Engineer: The surface to cover belongs to an IS3/IS911 transposase from Deinococcus: a helical face of mixed polar and hydrophobic residues, beside a basic N-terminal stretch.

The target is: MGKQRKVWSTDVKEAIVLSVLRGDLGVAEAARQHRVNESLIHTWKTQFLEAGRARLAGDRQDPGCHHPGTRE

The starting minibinder, 82 residues long, is: QSPLISPRTILAALQLILPTASPSHRKAIKAIRQAVKDEGRDMTEDEVIDIGDRHLPEEEQDAFDEEMDAALEIVERRAAAQ

The two are predicted to dock like this:
């Protein structure tokens, strides 16, 4: 039986992280509601905040977000 | 072919997720750490994920894969900022 990968949409990840940051849900409660491990939510939160902080500082490190450089 | 990831990057990502890891995730993390030490070379994300998944129940593999991917991105972003 082949392995299937579950992919969370950006909208879902964002909603979970924002609910935790706003204080609407604790990490443990968010983990139970969304059926994801607490460790994953901690990791998404870190990813979100650090990327956001870098962007506010003026870093533009998005190699995976653009097409190859033959442009346009 | 997937991009190659250095042992240092892989180990840093494992260290990032370890403090909150479940017992089953800890087993997978330990297996990846050992493989990185044994191989001593750059590895693809797929290689790393496959090693971890062999030590996880099938129902936990997707979440671990996602967490590994996110942790690698965090570590790579931190390295680029230094």
């Amino acid at each position: 039986m082949g392995k299937q990968r579950k992919v969370w949409s950006t909208d879902v990840k964002e909603a979970i992280v924002l609910s935790v940051l706003r204080g609407d849900l604790g990490v443990a409660e968010a983990a139970r509601q969304h059926r994801v491990n607490e460790s994953l939510i901690h990791t998404w939160k870190t990813q979100f905040l650090e990327a956001g902080r870098a962007r506010l500082a003026g870093d533009r490190q998005d190699p995976g977000c653009h097409h190859p450089g033959t442009r346009e | 072919q997937s991009p190659l990831i250095s042992p240092r990057t892989i180990l840093a990502a494992l260290q990032l997720i370890l403090p909150t890891a479940s017992p089953s995730h800890r087993k997978a993390i330990k297996a990846i750490r050992q493989a990185v030490k044994d191989e001593g070379r750059d590895m693809t994300e797929d290689e790393v994920i496959d090693i971890g998944d062999r030590h996880l129940p099938e129902e936990e593999q997707d979440a671990f894969d996602e967490e590994m991917d996110a942790a690698l991105e965090i570590v790579e972003r931190r390295a680029a900022a230094q």

How do they meet?

Analyst: Every structure and binding effect here is computed from a predicted interface, not measured. Binder helix 4 supplies most contacts, reaching from target Arg5 past Trp8 and Trp44 to Ala51. Helices 1 and 2 touch target Asn37, Ser39 and His42.

Engineer: What does the first trial, D46K with D62Y, do?

Analyst: Computed binding goes down, so the start remains the working design. Binder Asp62 lay against target Arg5 and Lys6, while Asp46 had no steady partner. The variant cannot be placed reliably, but losing negative charge near a basic stretch plausibly hurts.

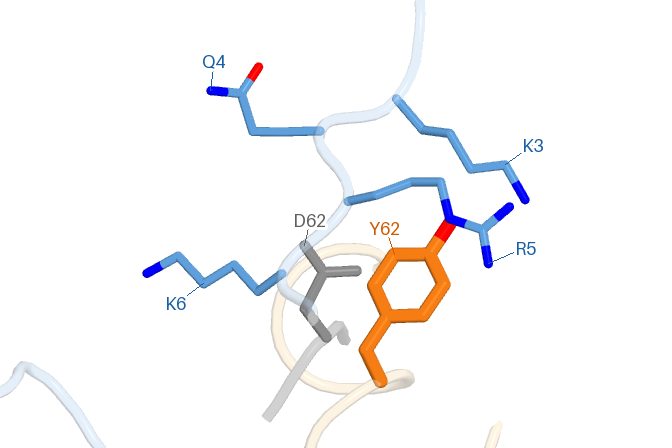
D62Y near target Arg5 and Lys6, with the old side chain gray, the new one orange and target residues blue. In every panel, a dashed line is a polar contact in that particular model; the text follows the consensus of the predictions, so the two can differ.

Engineer: And S22G with A63N?

Analyst: The modelled interaction gets much stronger, and both substitutions are kept. In helix 4, Ala63 only grazed the target; Asn63 rests against target Val36, Asn37 and Leu40 and hydrogen-bonds to the Asn37 backbone. That amide probably helps, though the binder's loop position 22, without steady contacts, could contribute indirectly.

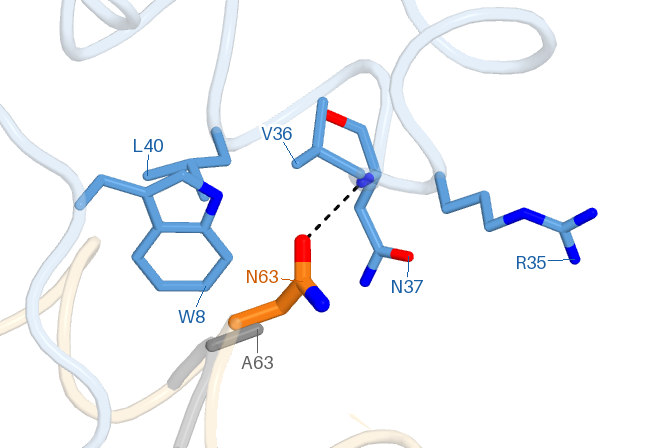
A63N beside target Val36, Asn37 and Leu40.

Engineer: What about H25E, D65E, E67S and A71Q?

Analyst: They underperform badly in silico. Binder Glu67 hydrogen-bonded to target Ser39 and Thr43 and covered Leu40, which the shorter serine hardly reaches. That loss may outweigh new bonds from Glu65 to target Lys3 and Gln71 to target Thr43. Position 25 also loses target Asn37.

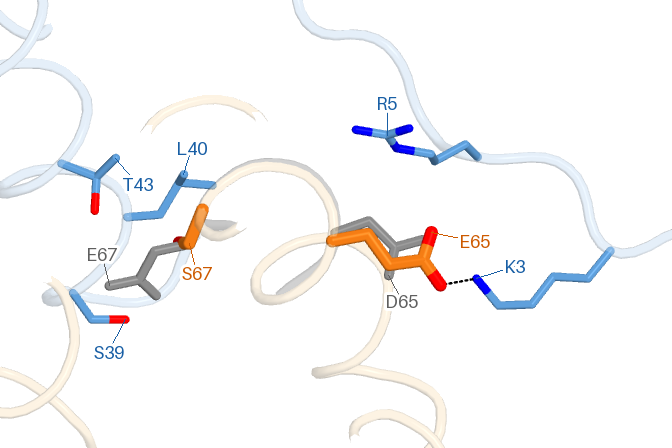
E67S and D65E with target Lys3, Arg5, Ser39, Leu40 and Thr43.

Engineer: How do D62A, D65P, E66L and E73F fare?

Analyst: Computed binding drops sharply, leaving no dependable arrangement. These helix 4 acids all touched the target, notably Glu66, which nestled among target Trp8, Leu40 and Trp44, hydrogen-bonded to Trp44 and paired with Lys13. Proline may also distort the helix.

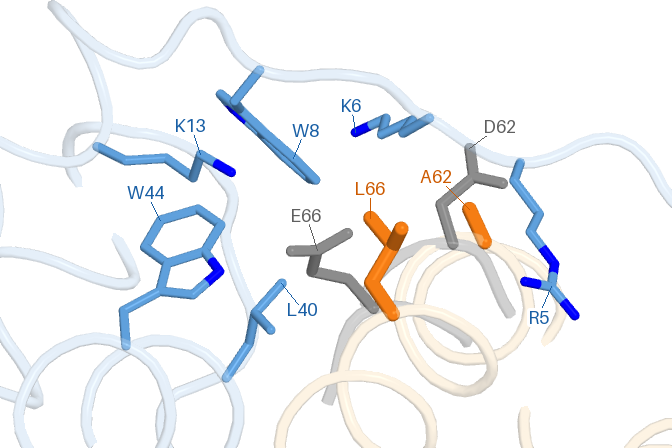
E66L and D62A with target Lys6, Trp8, Lys13 and Trp44.

Engineer: And I17L alone?

Analyst: Computed binding is about level, so Ile17 stays. Either isomer brushes target Thr43 from helix 1. Binder Glu67 loses its hold on that threonine at no evident cost.

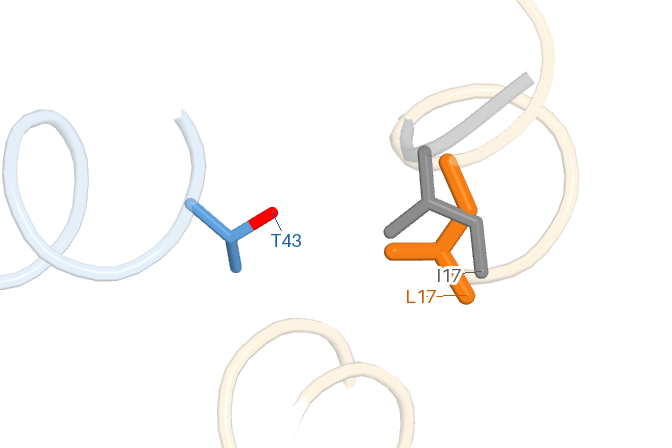
I17L beside target Thr43.

Engineer: What comes of D53E, E66L, A70I and A71R?

Analyst: The modelled interaction gets far weaker, and its geometry is uncertain. Binder Asp53 had paired with target Lys3. Leucine cannot make Glu66's polar bonds, and larger residues at binder positions 70 and 71 might crowd target Thr43, which the alanines skimmed.

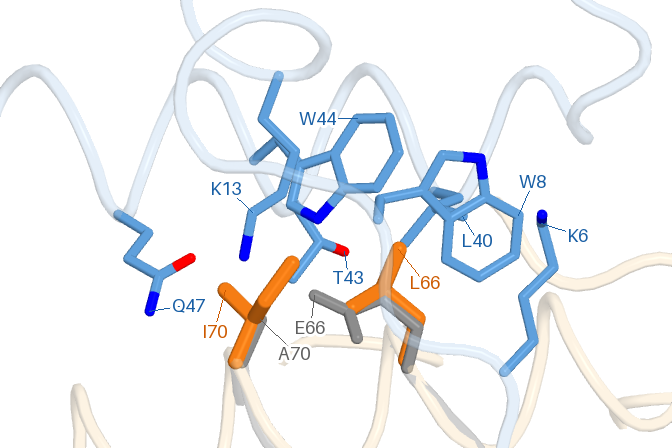
E66L and A70I laid onto the earlier pose, near target Lys13, Thr43 and Trp44.

Engineer: How about I17N, I49Q, D50Y and D53Y?

Analyst: Computed binding goes down steeply. In helix 3, Ile49 touched target Arg5, while Asp50 and Asp53 formed salt bridges with target Arg5 and Lys3. Those contacts vanish, and a hydrogen bond from Asn17 to target Thr43 apparently cannot compensate.

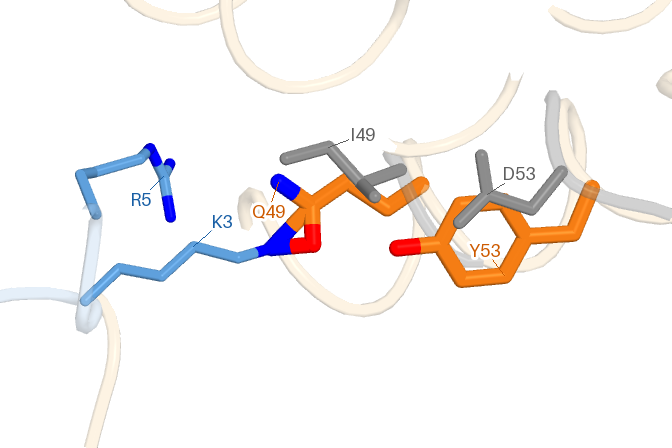
D53Y and I49Q with target Lys3 and Arg5.

Engineer: And T20Q, H25N, Q61D and E66M?

Analyst: This set greatly underperforms in silico, with no trustworthy placement. Binder Thr20, His25 and Gln61 had partners including target His42, Asn37 and Lys3, respectively. Methionine offers Glu66's reach without its charge, one possible cause among several.

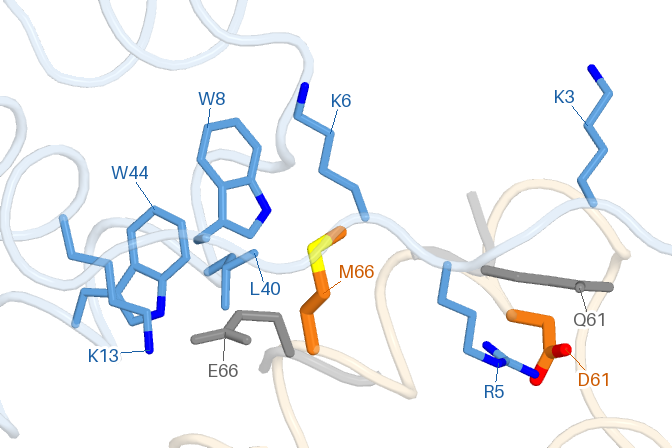
E66M and Q61D with target Lys3, Trp8, Lys13 and Trp44.

Engineer: What happens with I49Q and E66S?

Analyst: The modelled interaction weakens greatly. Gln49 still touches target Arg5 and adds a hydrogen bond. Ser66 keeps target Trp8 and Leu40 but loses Lys13 and Trp44, making the missing carboxylate the likelier cause.

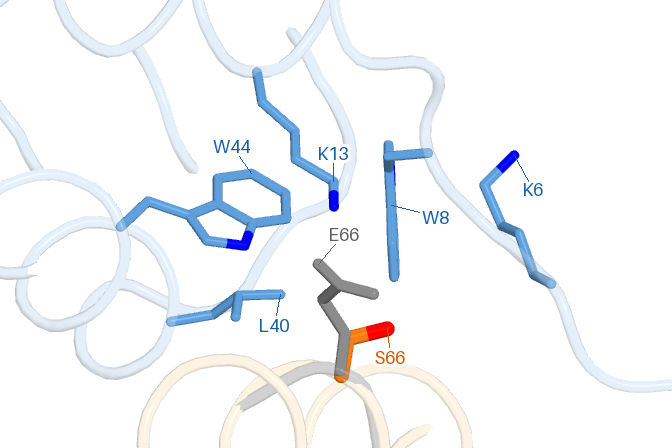
E66S among target Trp8, Lys13, Leu40 and Trp44.

Engineer: And with P19D, D50K, D65E and E67F?

Analyst: Computed binding falls a long way, and no clear complex emerges. Binder Asp50 and Asp65 both paired with target Arg5, which Lys50 might repel. Glu67's hydrogen bonds and a helix 1 proline go too, so the cause is unresolved.

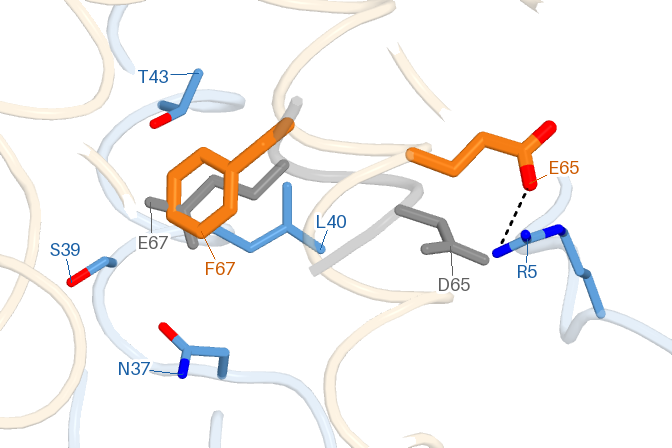
E67F and D65E with target Arg5, Ser39, Leu40 and Thr43.

Engineer: What does H25E do by itself?

Analyst: It outperforms the working design in silico and is kept. In helix 2, His25 hydrogen-bonded to target Asn37 and Ser39; Glu25 holds only Ser39, so contacts don't explain the gain. The earlier set containing H25E probably suffered from its other substitutions.

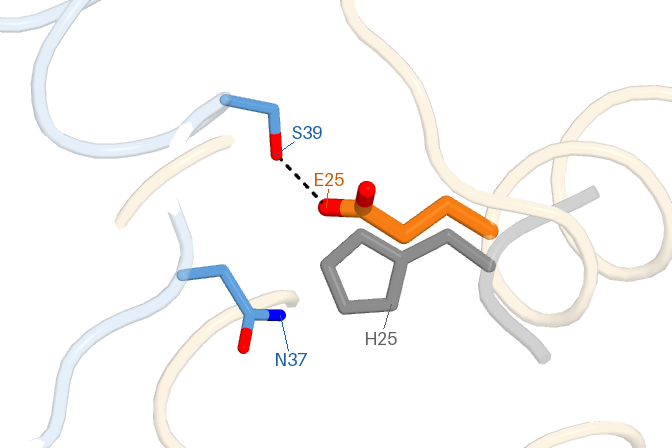
H25E beside target Asn37 and Ser39.

Engineer: And I17L with I29Y?

Analyst: The modelled interaction is essentially unchanged, and neither is adopted. Binder position 17 still grazes target Thr43, and position 29 in helix 2 has no steady partner either way.

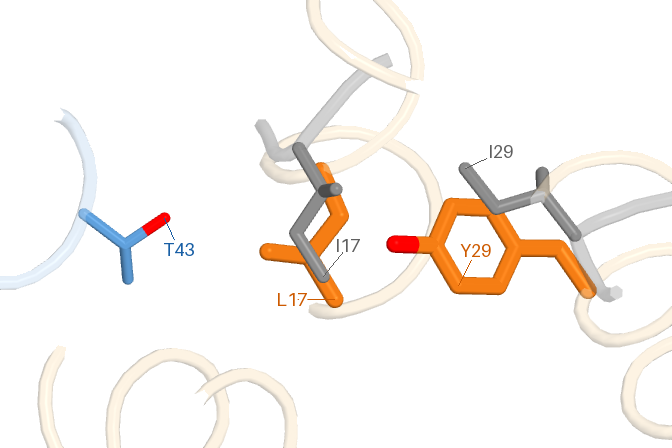
I17L and I29Y with target Thr43.

Engineer: How does I49Y with R78H turn out?

Analyst: Computed binding goes down heavily. Tyr49 loses isoleucine's contact with target Arg5, and binder Glu45 loses its salt bridge there. His78 makes a hydrogen bond to target Glu50 where arginine formed an ion pair. Either substitution could be responsible.

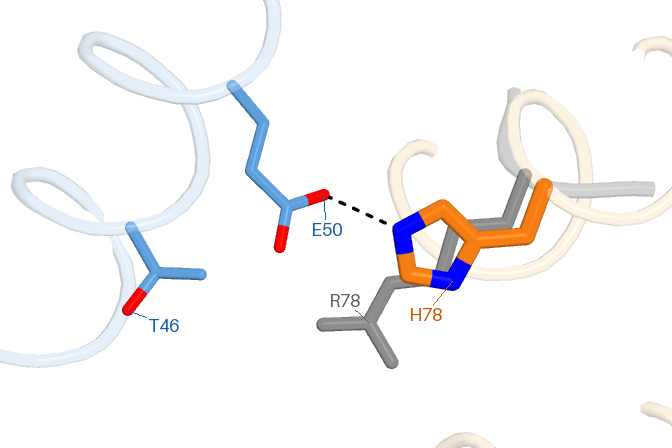
R78H near target Thr46 and Glu50.

Engineer: What about T9A, D42P, E45D and E67F?

Analyst: Computed binding goes up, and all four join the working design. Phe67 lies over target Ser39, Leu40 and Thr43 without glutamate's hydrogen bonds, and its ring plausibly suits the leucine and the threonine methyl. Binder Asp45 gives up target Arg5, while positions 9 and 42 make no steady contact. No substitution is isolated, but Phe67 is evidently acceptable in this company.

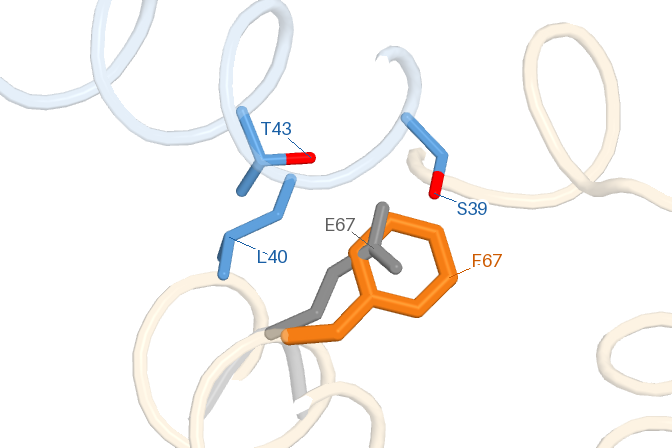
E67F against target Ser39, Leu40 and Thr43.

Engineer: And D45E with E66F?

Analyst: The pair underperforms severely in silico and finds no reliable position. Glu45 merely restores an earlier binder residue, so suspicion falls on Phe66, which cannot replace glutamate's bonds to target Lys13 and Trp44.

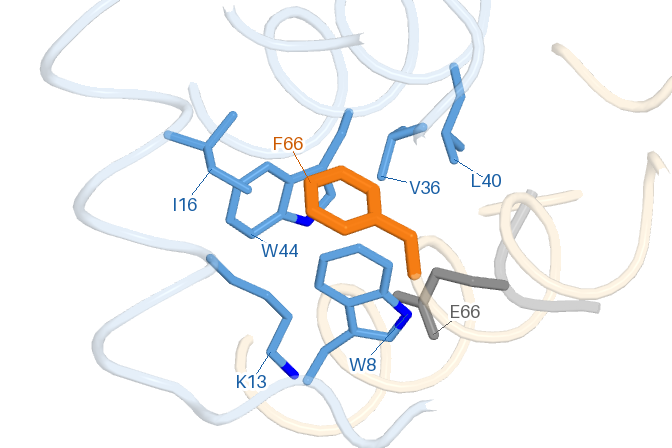
E66F among target Trp8, Lys13, Leu40 and Trp44.

Engineer: What follows from I74Q and R77V?

Analyst: A much weaker modelled interaction. Late in helix 4, Ile74 rested on target Thr46 and Gln47, and Arg77 on target Ala51. Gln74 instead hydrogen-bonds to target Glu50, and Val77 makes no steady contact, suggesting that the lost packing matters more.

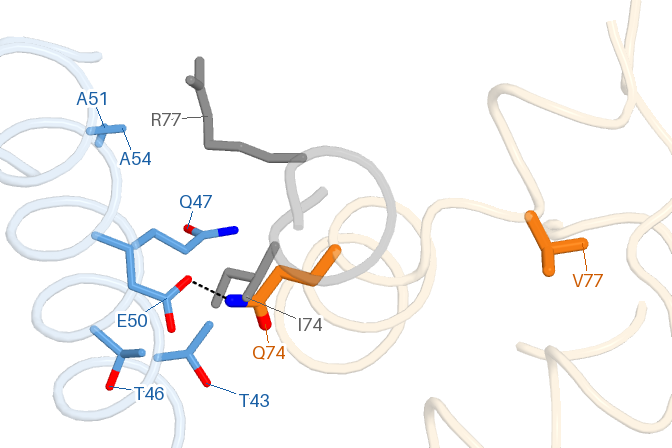
I74Q and R77V with target Thr46, Gln47, Glu50 and Ala51.

Engineer: And D45S, D62G, D65A and A71S?

Analyst: Computed binding drops markedly. Binder Asp62 and Asp65 lose their salt bridges to target Lys3, and Glu25 its hydrogen bonds. New contacts, including Ser45 with target Arg5, seem insufficient, and glycine may loosen helix 4.

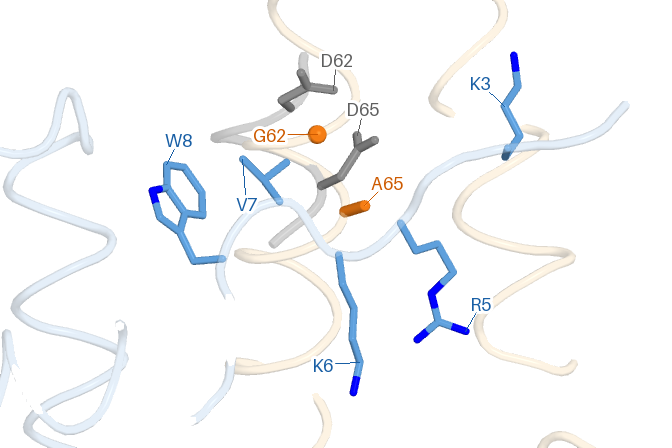
D62G and D65A with target Lys3, Arg5, Lys6 and Val7.

Engineer: How about D45S, N63F, A71L and E73F?

Analyst: The modelled interaction becomes far weaker, with no credible placement. Phenylalanines cannot reproduce the hydrogen bonds from binder Asn63 and Glu73 to target Asn37 and Gln47, though added bulk may also matter.

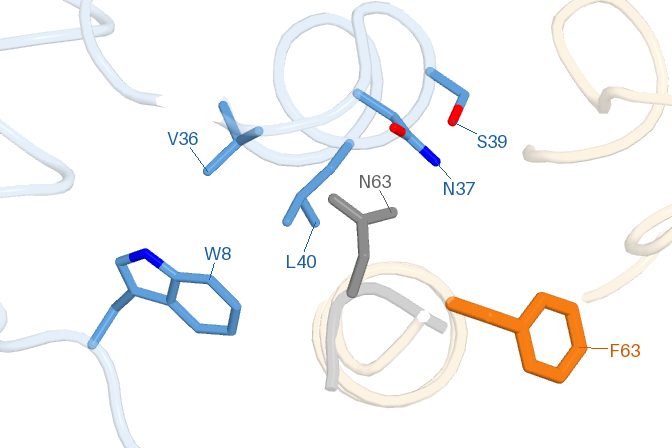
N63F laid onto the earlier pose, near target Val36, Asn37 and Leu40.

Engineer: And E73K?

Analyst: Computed binding holds roughly steady, and Glu73 stays. Lysine only brushes target Gln47, so glutamate's hydrogen bond there appears dispensable.

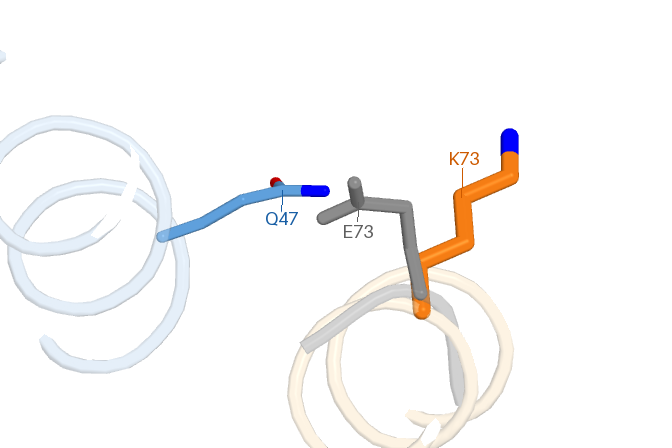
E73K beside target Gln47.

Engineer: Which design is best overall?

Analyst: The one carrying T9A, S22G, H25E, D42P, E45D, A63N and E67F. It far outperforms the start in silico, with a confidently predicted interface.

Its sequence is: QSPLISPRAILAALQLILPTAGPSERKAIKAIRQAVKDEGRPMTDDEVIDIGDRHLPEEEQDNFDEFMDAALEIVERRAAAQ

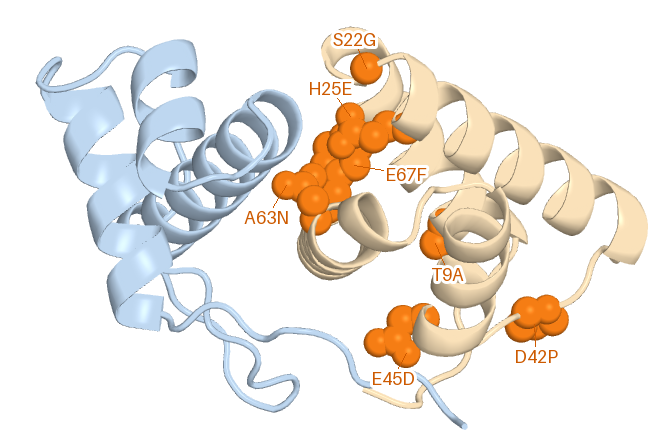
The final complex, with the target pale blue, the binder pale orange and side chains changed from the start as orange spheres.

Engineer: So what does this target want from a binder?

Analyst: The predictions favor glutamate at binder position 66, lying against target Trp8 and Trp44 while pairing with Lys13. Every variant replacing it fares far worse, although none changes it alone. Nearby, they favor Asn63 for the target's Asn37 backbone, Phe67 over target Leu40, and Glu25 by target Ser39, the only gain traced to a single substitution.

Toward the target's basic stretch, they favor acids at binder positions 46, 53, 62 and 65, alongside Ile49. At the other end, they favor hydrophobic Ile74, long Arg77, and Arg78 opposite target Glu50. Judging from combined substitutions, they disfavor stripping those acids, shrinking position 67, making position 74 polar, or treating the tryptophan site as purely hydrophobic.